# Mutating an antibody Fv against a MerR family regulator

The target is a MerR family transcriptional regulator from Lactobacillaceae.

Target sequence (residues unprefixed): MLKISEMAKLADTTRRTLIFYDEKDVFKPARKTSTGYRYYTYDQLYDLMFIRGLRSLDIPLDKITVSYTHL

Starting Fv (heavy chain H: and light chain L:, each numbered sequentially): VH: EVQLVESGGGLVQPGGSLRLSCAASGFTFSSYIMNWVRQAPGKGLEWVSYIRRSGSTIYYADSVKGRFTISRDNAKNSLYLQMNSLRAEDTAVYYCARLSPPPDPDYYSWHWGQGTLVTVSS VL: DIQLTQSPSSLSASVGDRVTITCQASQDIDDDLNWYQQKPGKAPKLLIYDASSLQTGVPSRFSGSGSGTDFTFTISSLQPEDIATYYCQQEPVDSPTTFGGGTKVEIK

Co-folded model of the target and the binder:
């Protein structure tokens, strides 16, 4: 599991961006503790880099949907 | 131009009640999580209460739980703190604070009001 | 809940001295720690966010470091205008916040 700061660093983004993405249901942590701390898997990095690519093309956040379907 | 102006402080006897108000301007008030933070004279900062944008999620410090009620009126750009069963240890300057960023958290902005003094004394 | 233990509670130093303040969290809070300056009769002012990031308009003599449970705030060369009380804050954004007890900094 990655802490939010580790995920943010790997994706060249900020902790506050990742919290905002969680609030908007665009990109959710694998786990959130009762004190509010978020943890991510390495597999989620791929999804996050995809979202950041779309954002760099000025695609509005509300038009981005990431599915966590693991079949 | 972000402004938060607290009011409603004053002198009250133990067991009394006060209602604090915070008038917000210069930003979209309904988009922000709001807090009350207090500071007793010569003491440190103590978080009091937190309310989410819609008013649906509310938290209190254990020291005020059951006595204080936070609320907001997004149409009036106003935050409130109803304080009941006041005690001498509630004597403090009370700050209204915006502690969450706007909808794009890459550009975090943090702002405090000037505070309003509550004195609980016989 | 999370407790922050700030040390020292007060200090005196000369102009030009390096000043160091510590904050210890009761659990791992990642880099979720801010540093504030408060002058008498004023609201707190944010200096450092996310443990080490300098807020816009804050002089570069202020810095922060650490992650996990142990955090440090430094004034590289104390100036007369730096007389204030300094607070650490654990700020998870969408959950309740916690403040340290504060450190009063004075000039000898």
């Amino acid at each position: 599991m990655l802490k939010i700061s580790e995920m943010a660093k790997l994706a060249d983004t900020t902790r506050r961006t990742l919290i905002f993405y969680d609030e908007k249901d665009v990109f959710k942590p694998a786990r959130k503790t009762s004190t509010g701390y978020r943890y991510y898997t390495y597999d989620q990095l791929y999804d996050l880099m995809f979202i950041r690519g779309l954002r760099s093309l000025d695609i509005p956040l509300d038009k981005i949907t990431v599915s966590y379907t693991h079949l | 131009e972000v402004q938060l102006v607290e009011s409603g402080g004053g002198l009250v006897q133990p067991g009394g009640s006060l209602r604090l108000s915070c008038a917000a301007s210069g930003f979209t008030f309904s988009s922000y999580i709001m807090n009350w933070v207090r500071q007793a004279p010569g003491k440190g900062l103590e978080w009091v209460s937190y309310i989410r944008r819609s008013g649906s999620t509310i938290y209190y410090a254990d020291s005020v739980k059951g006595r204080f009620t936070i609320s907001r009126d997004n149409a009036k750009n106003s935050l409130y703190l109803q304080m009941n069963s006041l005690r001498a240890e509630d004597t403090a300057v009370y700050y209204c604070a915006r502690l969450s960023p706007p909808p794009d958290p890459d550009y975090y902005s943090w702002h405090w009001g000037q505070g309003t003094l509550v004195t609980v004394s016989s | 809940d999370i407790q922050l233990t700030q040390s020292p509670s007060s200090l005196s130093a000369s102009v030009g001295d390096r000043v160091t303040i510590t904050c210890q969290a009761s659990q791992d809070i990642d880099d979720d720690l801010n540093w504030y300056q408060q002058k008498p009769g004023k609201a707190p002012k944010l200096l450092i966010y996310d443990a080490s990031s300098l807020q816009t308009g804050v002089p570069s003599r202020f810095s922060g470091s650490g992650s996990g449970t142990d955090f440090t705030f430094t004034i590289s060369s104390l100036q007369p205008e730096d007389i204030a009380t300094y607070y650490c804050q654990q700020e998870p954004v969408d959950s309740p916040t916690t403040f340290g007890g504060g450190t009063k900094v004075e000039i000898k």

All structures and binding changes here are computed by a model, not measured.

## H:D106S

Is H:D106S, in CDR-H3, an improvement over the starting design, our first reference?

Prediction: No, it's a step backward. The mutation removes a negative charge, but neither design can be placed reliably on the target, so contacts cannot explain the loss.

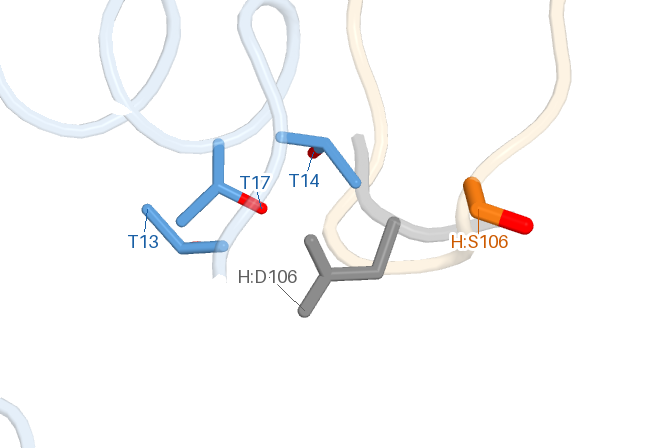
H:D106S near target T13, T14 and T17, with the old side chain gray, the new one orange and target residues blue. The close-ups each come from a single predicted structure, whose polar contacts are dashed; the description keeps to bonds found in a majority of the models.

## L:D31E

Does L:D31E, in CDR-L1, strengthen or weaken the modelled complex?

Prediction: It strengthens it, and this mutant becomes the reference. A well-defined binding arrangement appears, with L:E31 resting against target S5. The charge is unchanged, so glutamate's extra reach may be what helps.

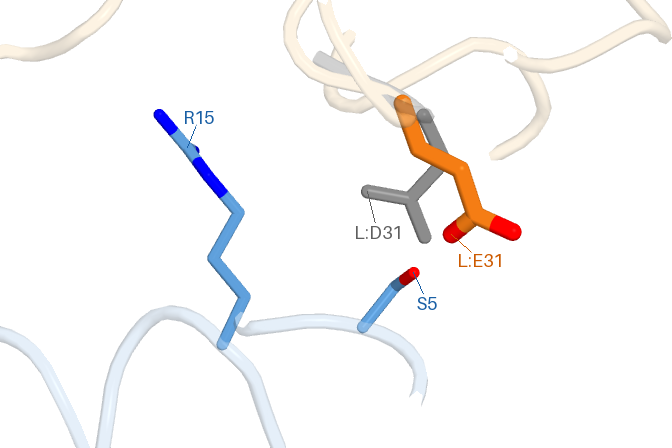
L:D31E with target S5 and R15.

## L:D28H/L:I29T/L:D50S

Should we expect L:D28H/L:I29T/L:D50S to leave binding intact, or change it?

Prediction: Change it, much for the worse. In the reference, CDR-L1 pairs L:D28 with target K3 and sets L:I29 against Y37, while L:D50 in CDR-L2 forms a salt bridge to R15. The mutant has no dependable placement. Losing two acids and a hydrophobic contact plausibly explains this, though we cannot apportion the blame.

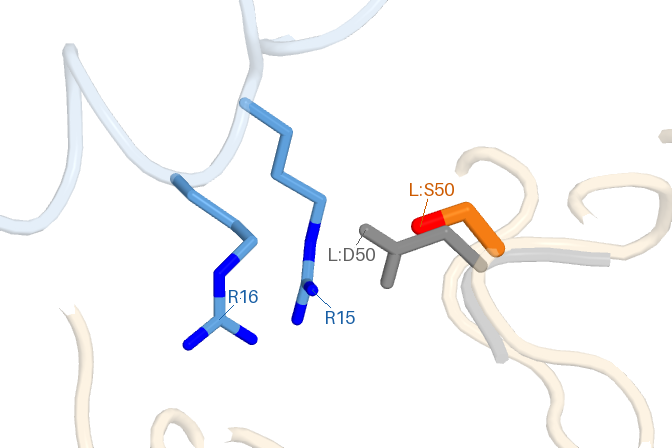
L:D50S, overlaid on the earlier pose, with target R15 and R16.

## L:D32S

Is the CDR-L1 mutant L:D32S a stronger binder in the model?

Prediction: Yes, stronger, and it becomes the reference. Serine trades a salt bridge to target R15 for a hydrogen bond and stays against Y37, while L:E31 gains a salt bridge to K9. A small neutral side chain may fit this very acidic loop better, even facing an arginine.

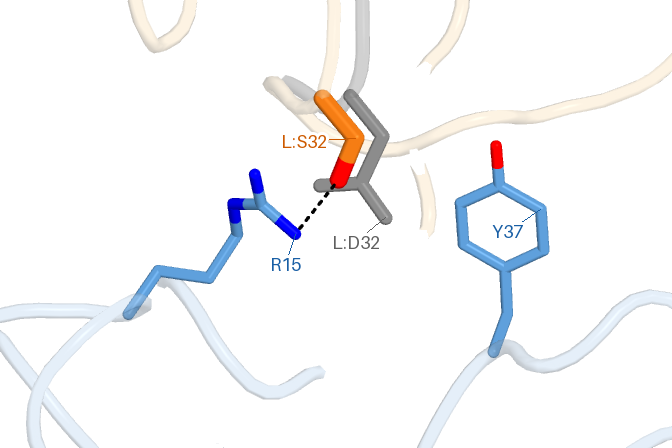
L:D32S with target R15 and Y37.

## L:I29L/L:D50N

After L:I29L/L:D50N, should the antibody bind more or less avidly?

Prediction: Far less avidly, it seems. L:I29 lies against target Y37, and L:D50 now bridges both R15 and R16; with the mutations, the binding arrangement becomes uncertain. Both swaps look mild, but leucine branches differently and asparagine lacks the charge. Either could be responsible.

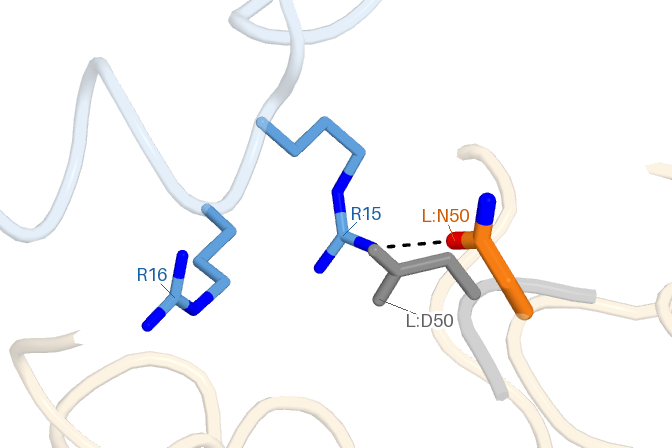
L:D50N with target R15 and R16.

## H:Y108V/H:S109E/L:D30H

Suppose we drop H:Y108V/H:S109E/L:D30H from the panel. Would we miss a better binder?

Prediction: No, binding declines sharply. In the reference, H:Y108 in CDR-H3 leans on target R16, H:S109 has no steady partner, and L:D30 touches K3 and hydrogen-bonds to S5 through both its side chain and backbone. The mutant finds no clear placement. Disrupting the S5 bonds is one plausible cause, but no mutation is isolated.

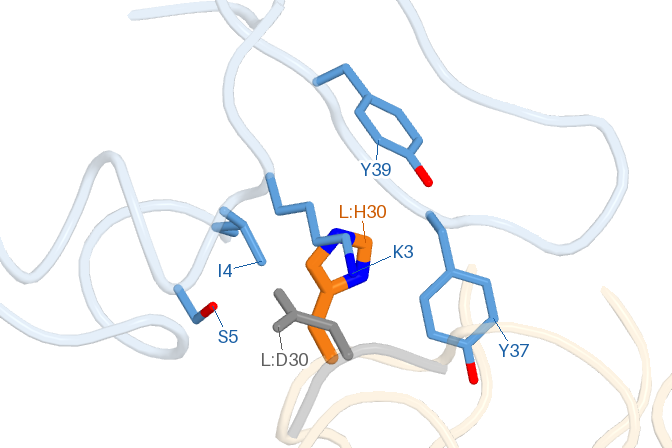
L:D30H, overlaid on the earlier pose, with target K3, S5 and Y37.

## L:N34W

Does L:N34W, at the end of CDR-L1, improve on the reference?

Prediction: No, it's a large step backward. L:N34 makes no consistent target contact, yet tryptophan leaves the complex poorly defined. Lost contacts don't explain this; perhaps the bulky ring disturbs the neighbouring loops.

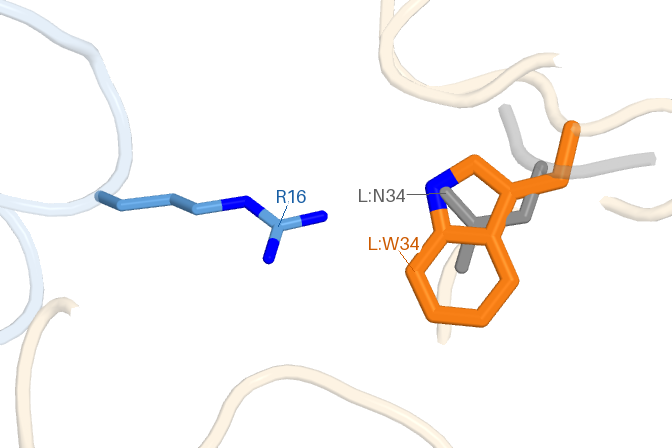
L:N34W with target R16.

## H:P103R

Does H:P103R, in CDR-H3, strengthen or weaken the computed complex?

Prediction: It does neither, so the reference stays. Proline has no regular partner, whereas arginine lies against target F20. An added contact need not bring a gain.

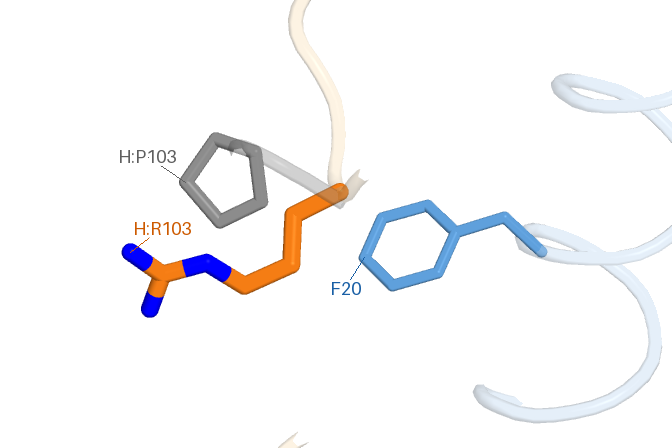
H:P103R with target F20.

## L:S32D/L:P92S

Should we expect binding to stay intact with L:S32D/L:P92S, or to change?

Prediction: To change, greatly for the worse. In the reference, L:S32 hydrogen-bonds to target R15, and L:P92 in CDR-L3 nestles against G36 and Y37. The mutant cannot be placed reliably. An earlier reference holds its arrangement with L:D32, which points to L:P92S: serine probably lacks the rigidity and nonpolar surface of proline's ring.

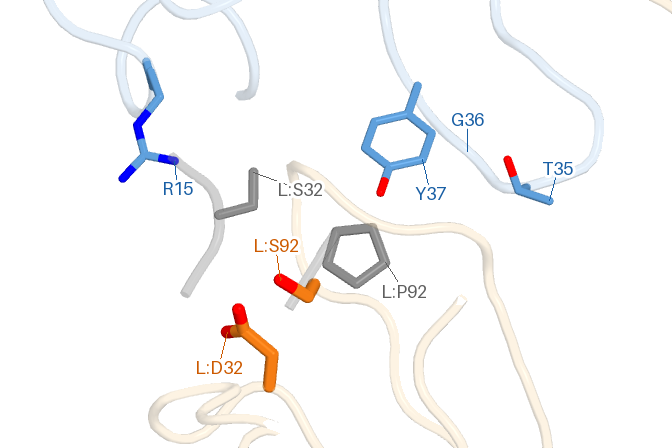
L:S32D/L:P92S with target R15, G36 and Y37.

## L:Q90V/L:P92I/L:D94Y

Is the CDR-L3 mutant L:Q90V/L:P92I/L:D94Y likely to be a stronger binder?

Prediction: No, it's far weaker. The reference has a hydrogen bond from L:Q90 to target Y37, L:P92 against G36 and Y37, and salt bridges from L:D94 to K32 and R38. No clear arrangement survives. Valine's side chain cannot hydrogen-bond, isoleucine frees the backbone and tyrosine is uncharged, so all three may contribute.

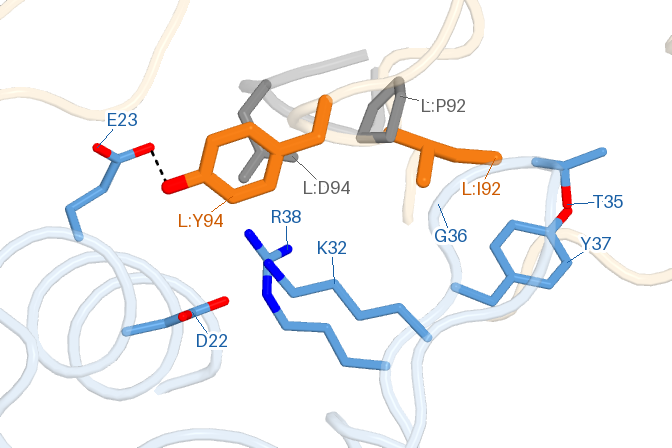
L:P92I/L:D94Y with target K32, G36, Y37 and R38.

## H:Y108W/L:P92K/L:S95D

With H:Y108W/L:P92K/L:S95D, should the antibody hold the target more or less avidly?

Prediction: Much less avidly, it seems. The mutations enlarge the ring beside target R16, replace the proline against G36 and Y37, and put an acid where L:S95 grazes K32, T35 and G36. The placement becomes unreliable. Losing the proline is again a suspect, though it isn't isolated here.

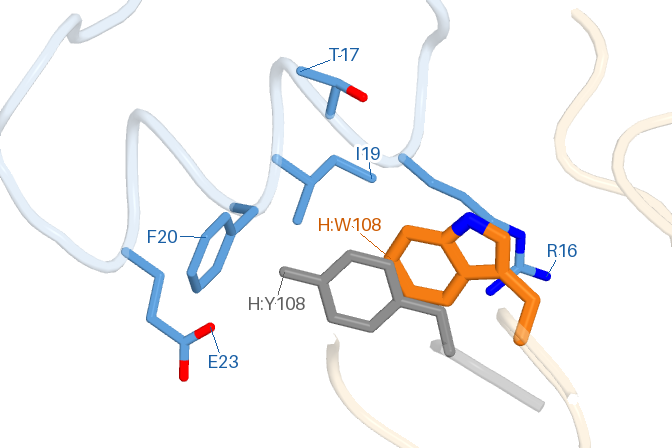
H:Y108W, overlaid on the earlier pose, with target R16, I19 and F20.

## L:D94M

If we leave out L:D94M, do we miss a better binder?

Prediction: No, binding falls steeply. Methionine removes a negative charge close to target D22, but also gives up the salt bridges to K32 and R38, and the complex loses definition. Those attractions apparently outweigh the repulsion.

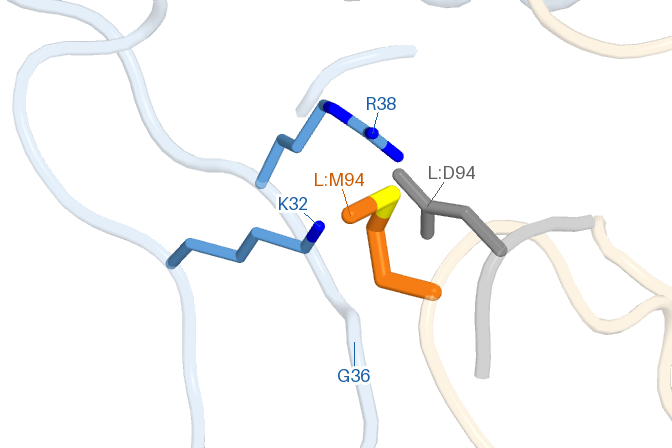
L:D94M, overlaid on the earlier pose, with target K32, G36 and R38.

## H:Y108M

Is H:Y108M an improvement over the reference?

Prediction: No, it's on par, and tyrosine stays. Methionine rests against target R16 as tyrosine does, and L:E91 gains a salt bridge to that arginine. An aromatic ring seems unnecessary for this contact.

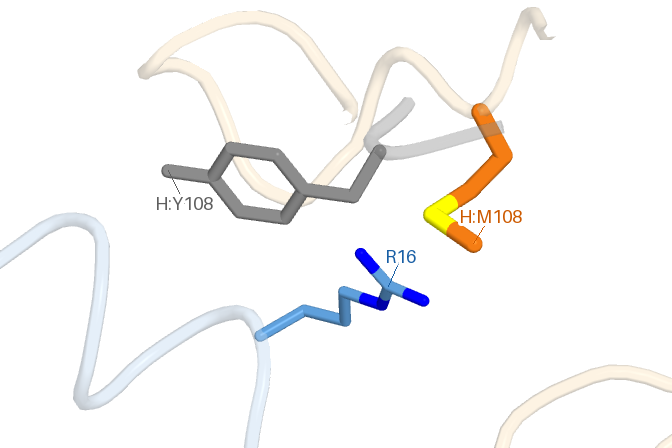
H:Y108M with target R16, the old binder overlaid on the new pose.

## H:P103R/H:P105D/L:E91D

Does H:P103R/H:P105D/L:E91D strengthen or weaken the modelled complex?

Prediction: It strengthens it, and all three mutations enter the reference. Where the CDR-H3 prolines have no steady contacts, H:R103 brushes target T17 and F20, and H:D105 brushes T17. In CDR-L3, L:D91 keeps the backbone hydrogen bond to R15.

The clearest gain is at unchanged H:D104, which now forms salt bridges with R52 and R55. Replacing its flanking prolines may let it reach them. H:P103R alone is neutral, so it does not suffice, and no single mutation earns the credit.

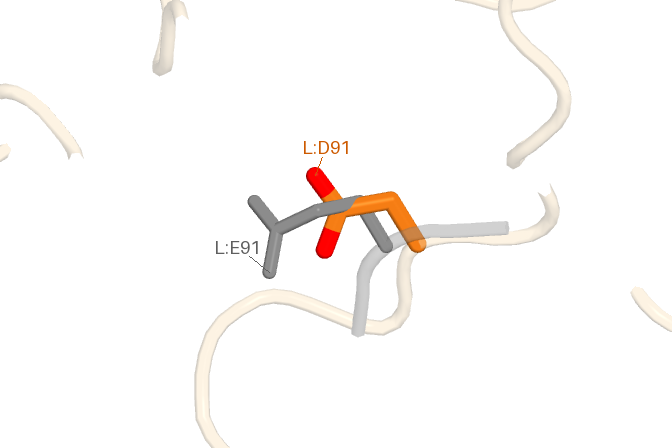
L:E91D, with no target residue near enough to be drawn.

## L:Q27L/L:D30W/L:D50E

Should we expect L:Q27L/L:D30W/L:D50E to preserve binding, or change it?

Prediction: Change it, very much for the worse. In the reference, CDR-L1 hydrogen-bonds through L:Q27 to target T35 and through L:D30 to S5, while L:D50 pairs with R15 and R16. The mutant has no trustworthy placement. Hydrophobic replacements probably suit the polar sites poorly, and the longer glutamate may misplace its charge, but these effects cannot be separated.

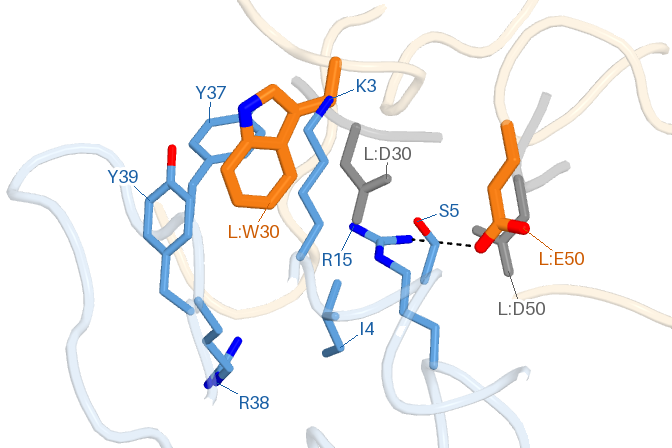
L:D30W/L:D50E with target K3, S5, R15 and Y37.

## L:P92F

Is L:P92F a stronger binder in the model?

Prediction: No, it's much weaker. Proline sits against target G36 and Y37, and phenylalanine alone is enough to unsettle the arrangement. Hydrophobicity is evidently insufficient; the site probably needs proline's compact shape or backbone constraint.

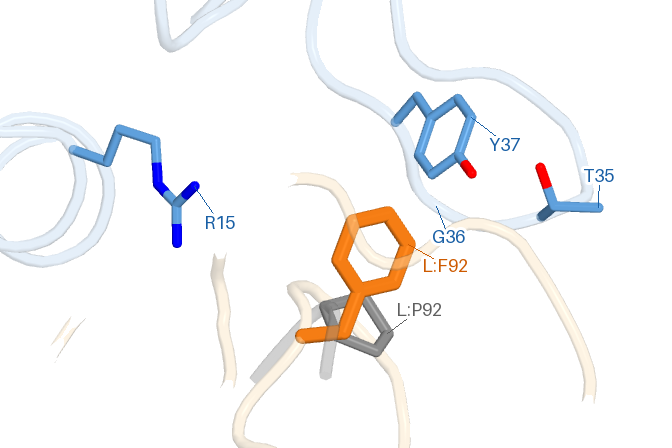
L:P92F with target T35, G36 and Y37.

## H:D104E/L:E31L

After H:D104E/L:E31L, do we expect more or less avid binding?

Prediction: More avid, it seems, and this mutant becomes the reference. H:E104 keeps the hydrogen bond to target Y21 and the bridges to R52 and R55, and now also lies against F20 and Y21. L:L31 stays against S5 but loses the bridge to K9. Elsewhere, H:S100 and H:P101 gain hydrogen bonds to R16. Glutamate's extra methylene plausibly suits the aromatic patch, though either mutation could drive the gain.

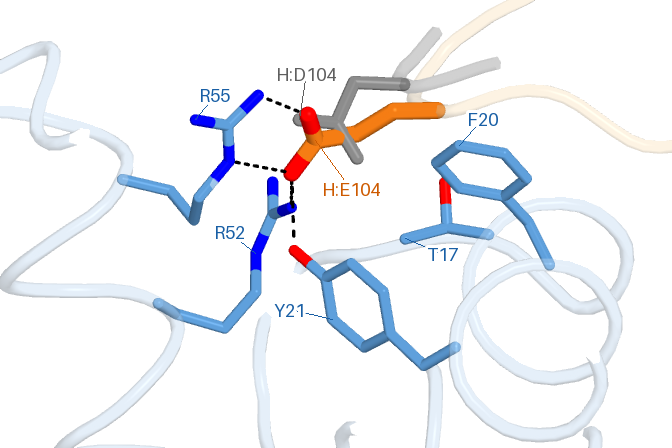
H:D104E with target F20, Y21, R52 and R55.

## H:S100M/H:Y107R

Would dropping the CDR-H3 mutant H:S100M/H:Y107R cost us a better binder?

Prediction: No, binding declines. H:S100 hydrogen-bonds to target R16 and H:Y107 grazes it, whereas neither replacement keeps a steady contact. H:D105 also loses the backbone hydrogen bond to T17 and salt bridge to R52 that it makes in the reference, suggesting a wider shift of the loop.

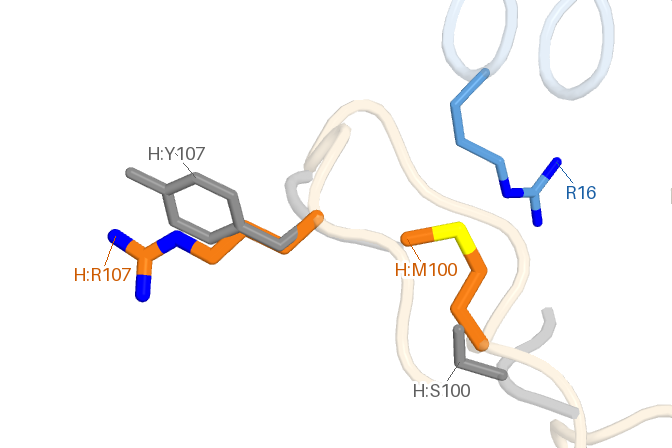
H:S100M/H:Y107R with target R16.

## What does this target want from a binder?

The best design carries H:P103R/H:D104E/H:P105D/L:D31L/L:D32S/L:E91D. It is predicted to bind far better than the start, through a well-defined interface.

Its sequence: VH: EVQLVESGGGLVQPGGSLRLSCAASGFTFSSYIMNWVRQAPGKGLEWVSYIRRSGSTIYYADSVKGRFTISRDNAKNSLYLQMNSLRAEDTAVYYCARLSPPREDDYYSWHWGQGTLVTVSS VL: DIQLTQSPSSLSASVGDRVTITCQASQDIDLSLNWYQQKPGKAPKLLIYDASSLQTGVPSRFSGSGSGTDFTFTISSLQPEDIATYYCQQDPVDSPTTFGGGTKVEIK

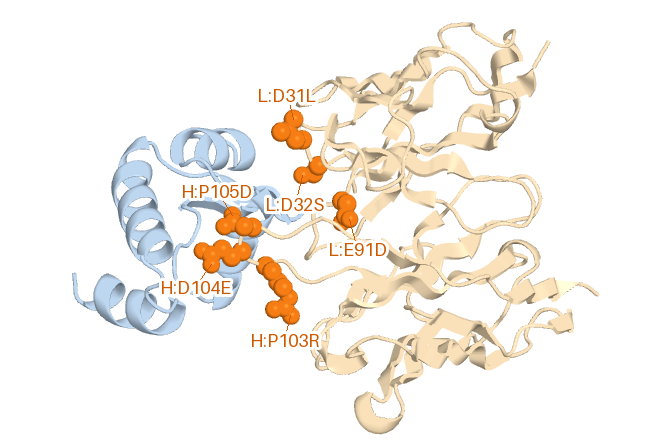
The final complex, with the target pale blue, the binder pale orange and side chains that differ from the start as orange spheres.

The predictions favor well-placed acids facing the target's basic residues: L:D28 at K3, L:D50 at R15, L:D94 at K32 and R38, H:E104 at R52 and R55, and H:D105 at R52. They favor small hydrogen-bonding side chains at L:D30, L:S32 and H:S100, facing S5, R15 and R16 respectively.

Around target Y37, they favor the nonpolar L:I29 and L:P92, with a hydrogen bond from L:Q90. H:P102 and L:V93 cover target I19, and either tyrosine or methionine serves at H:108 against R16.

The predictions argue most directly against replacing L:P92, removing the charge of L:D94 or putting a bulky ring at L:N34. Changes at L:I29, L:D30 and L:D50 also fare badly, though they are seen only in combinations. Nor is every salt bridge worth keeping: the best design does without those once made at L:31 and L:32.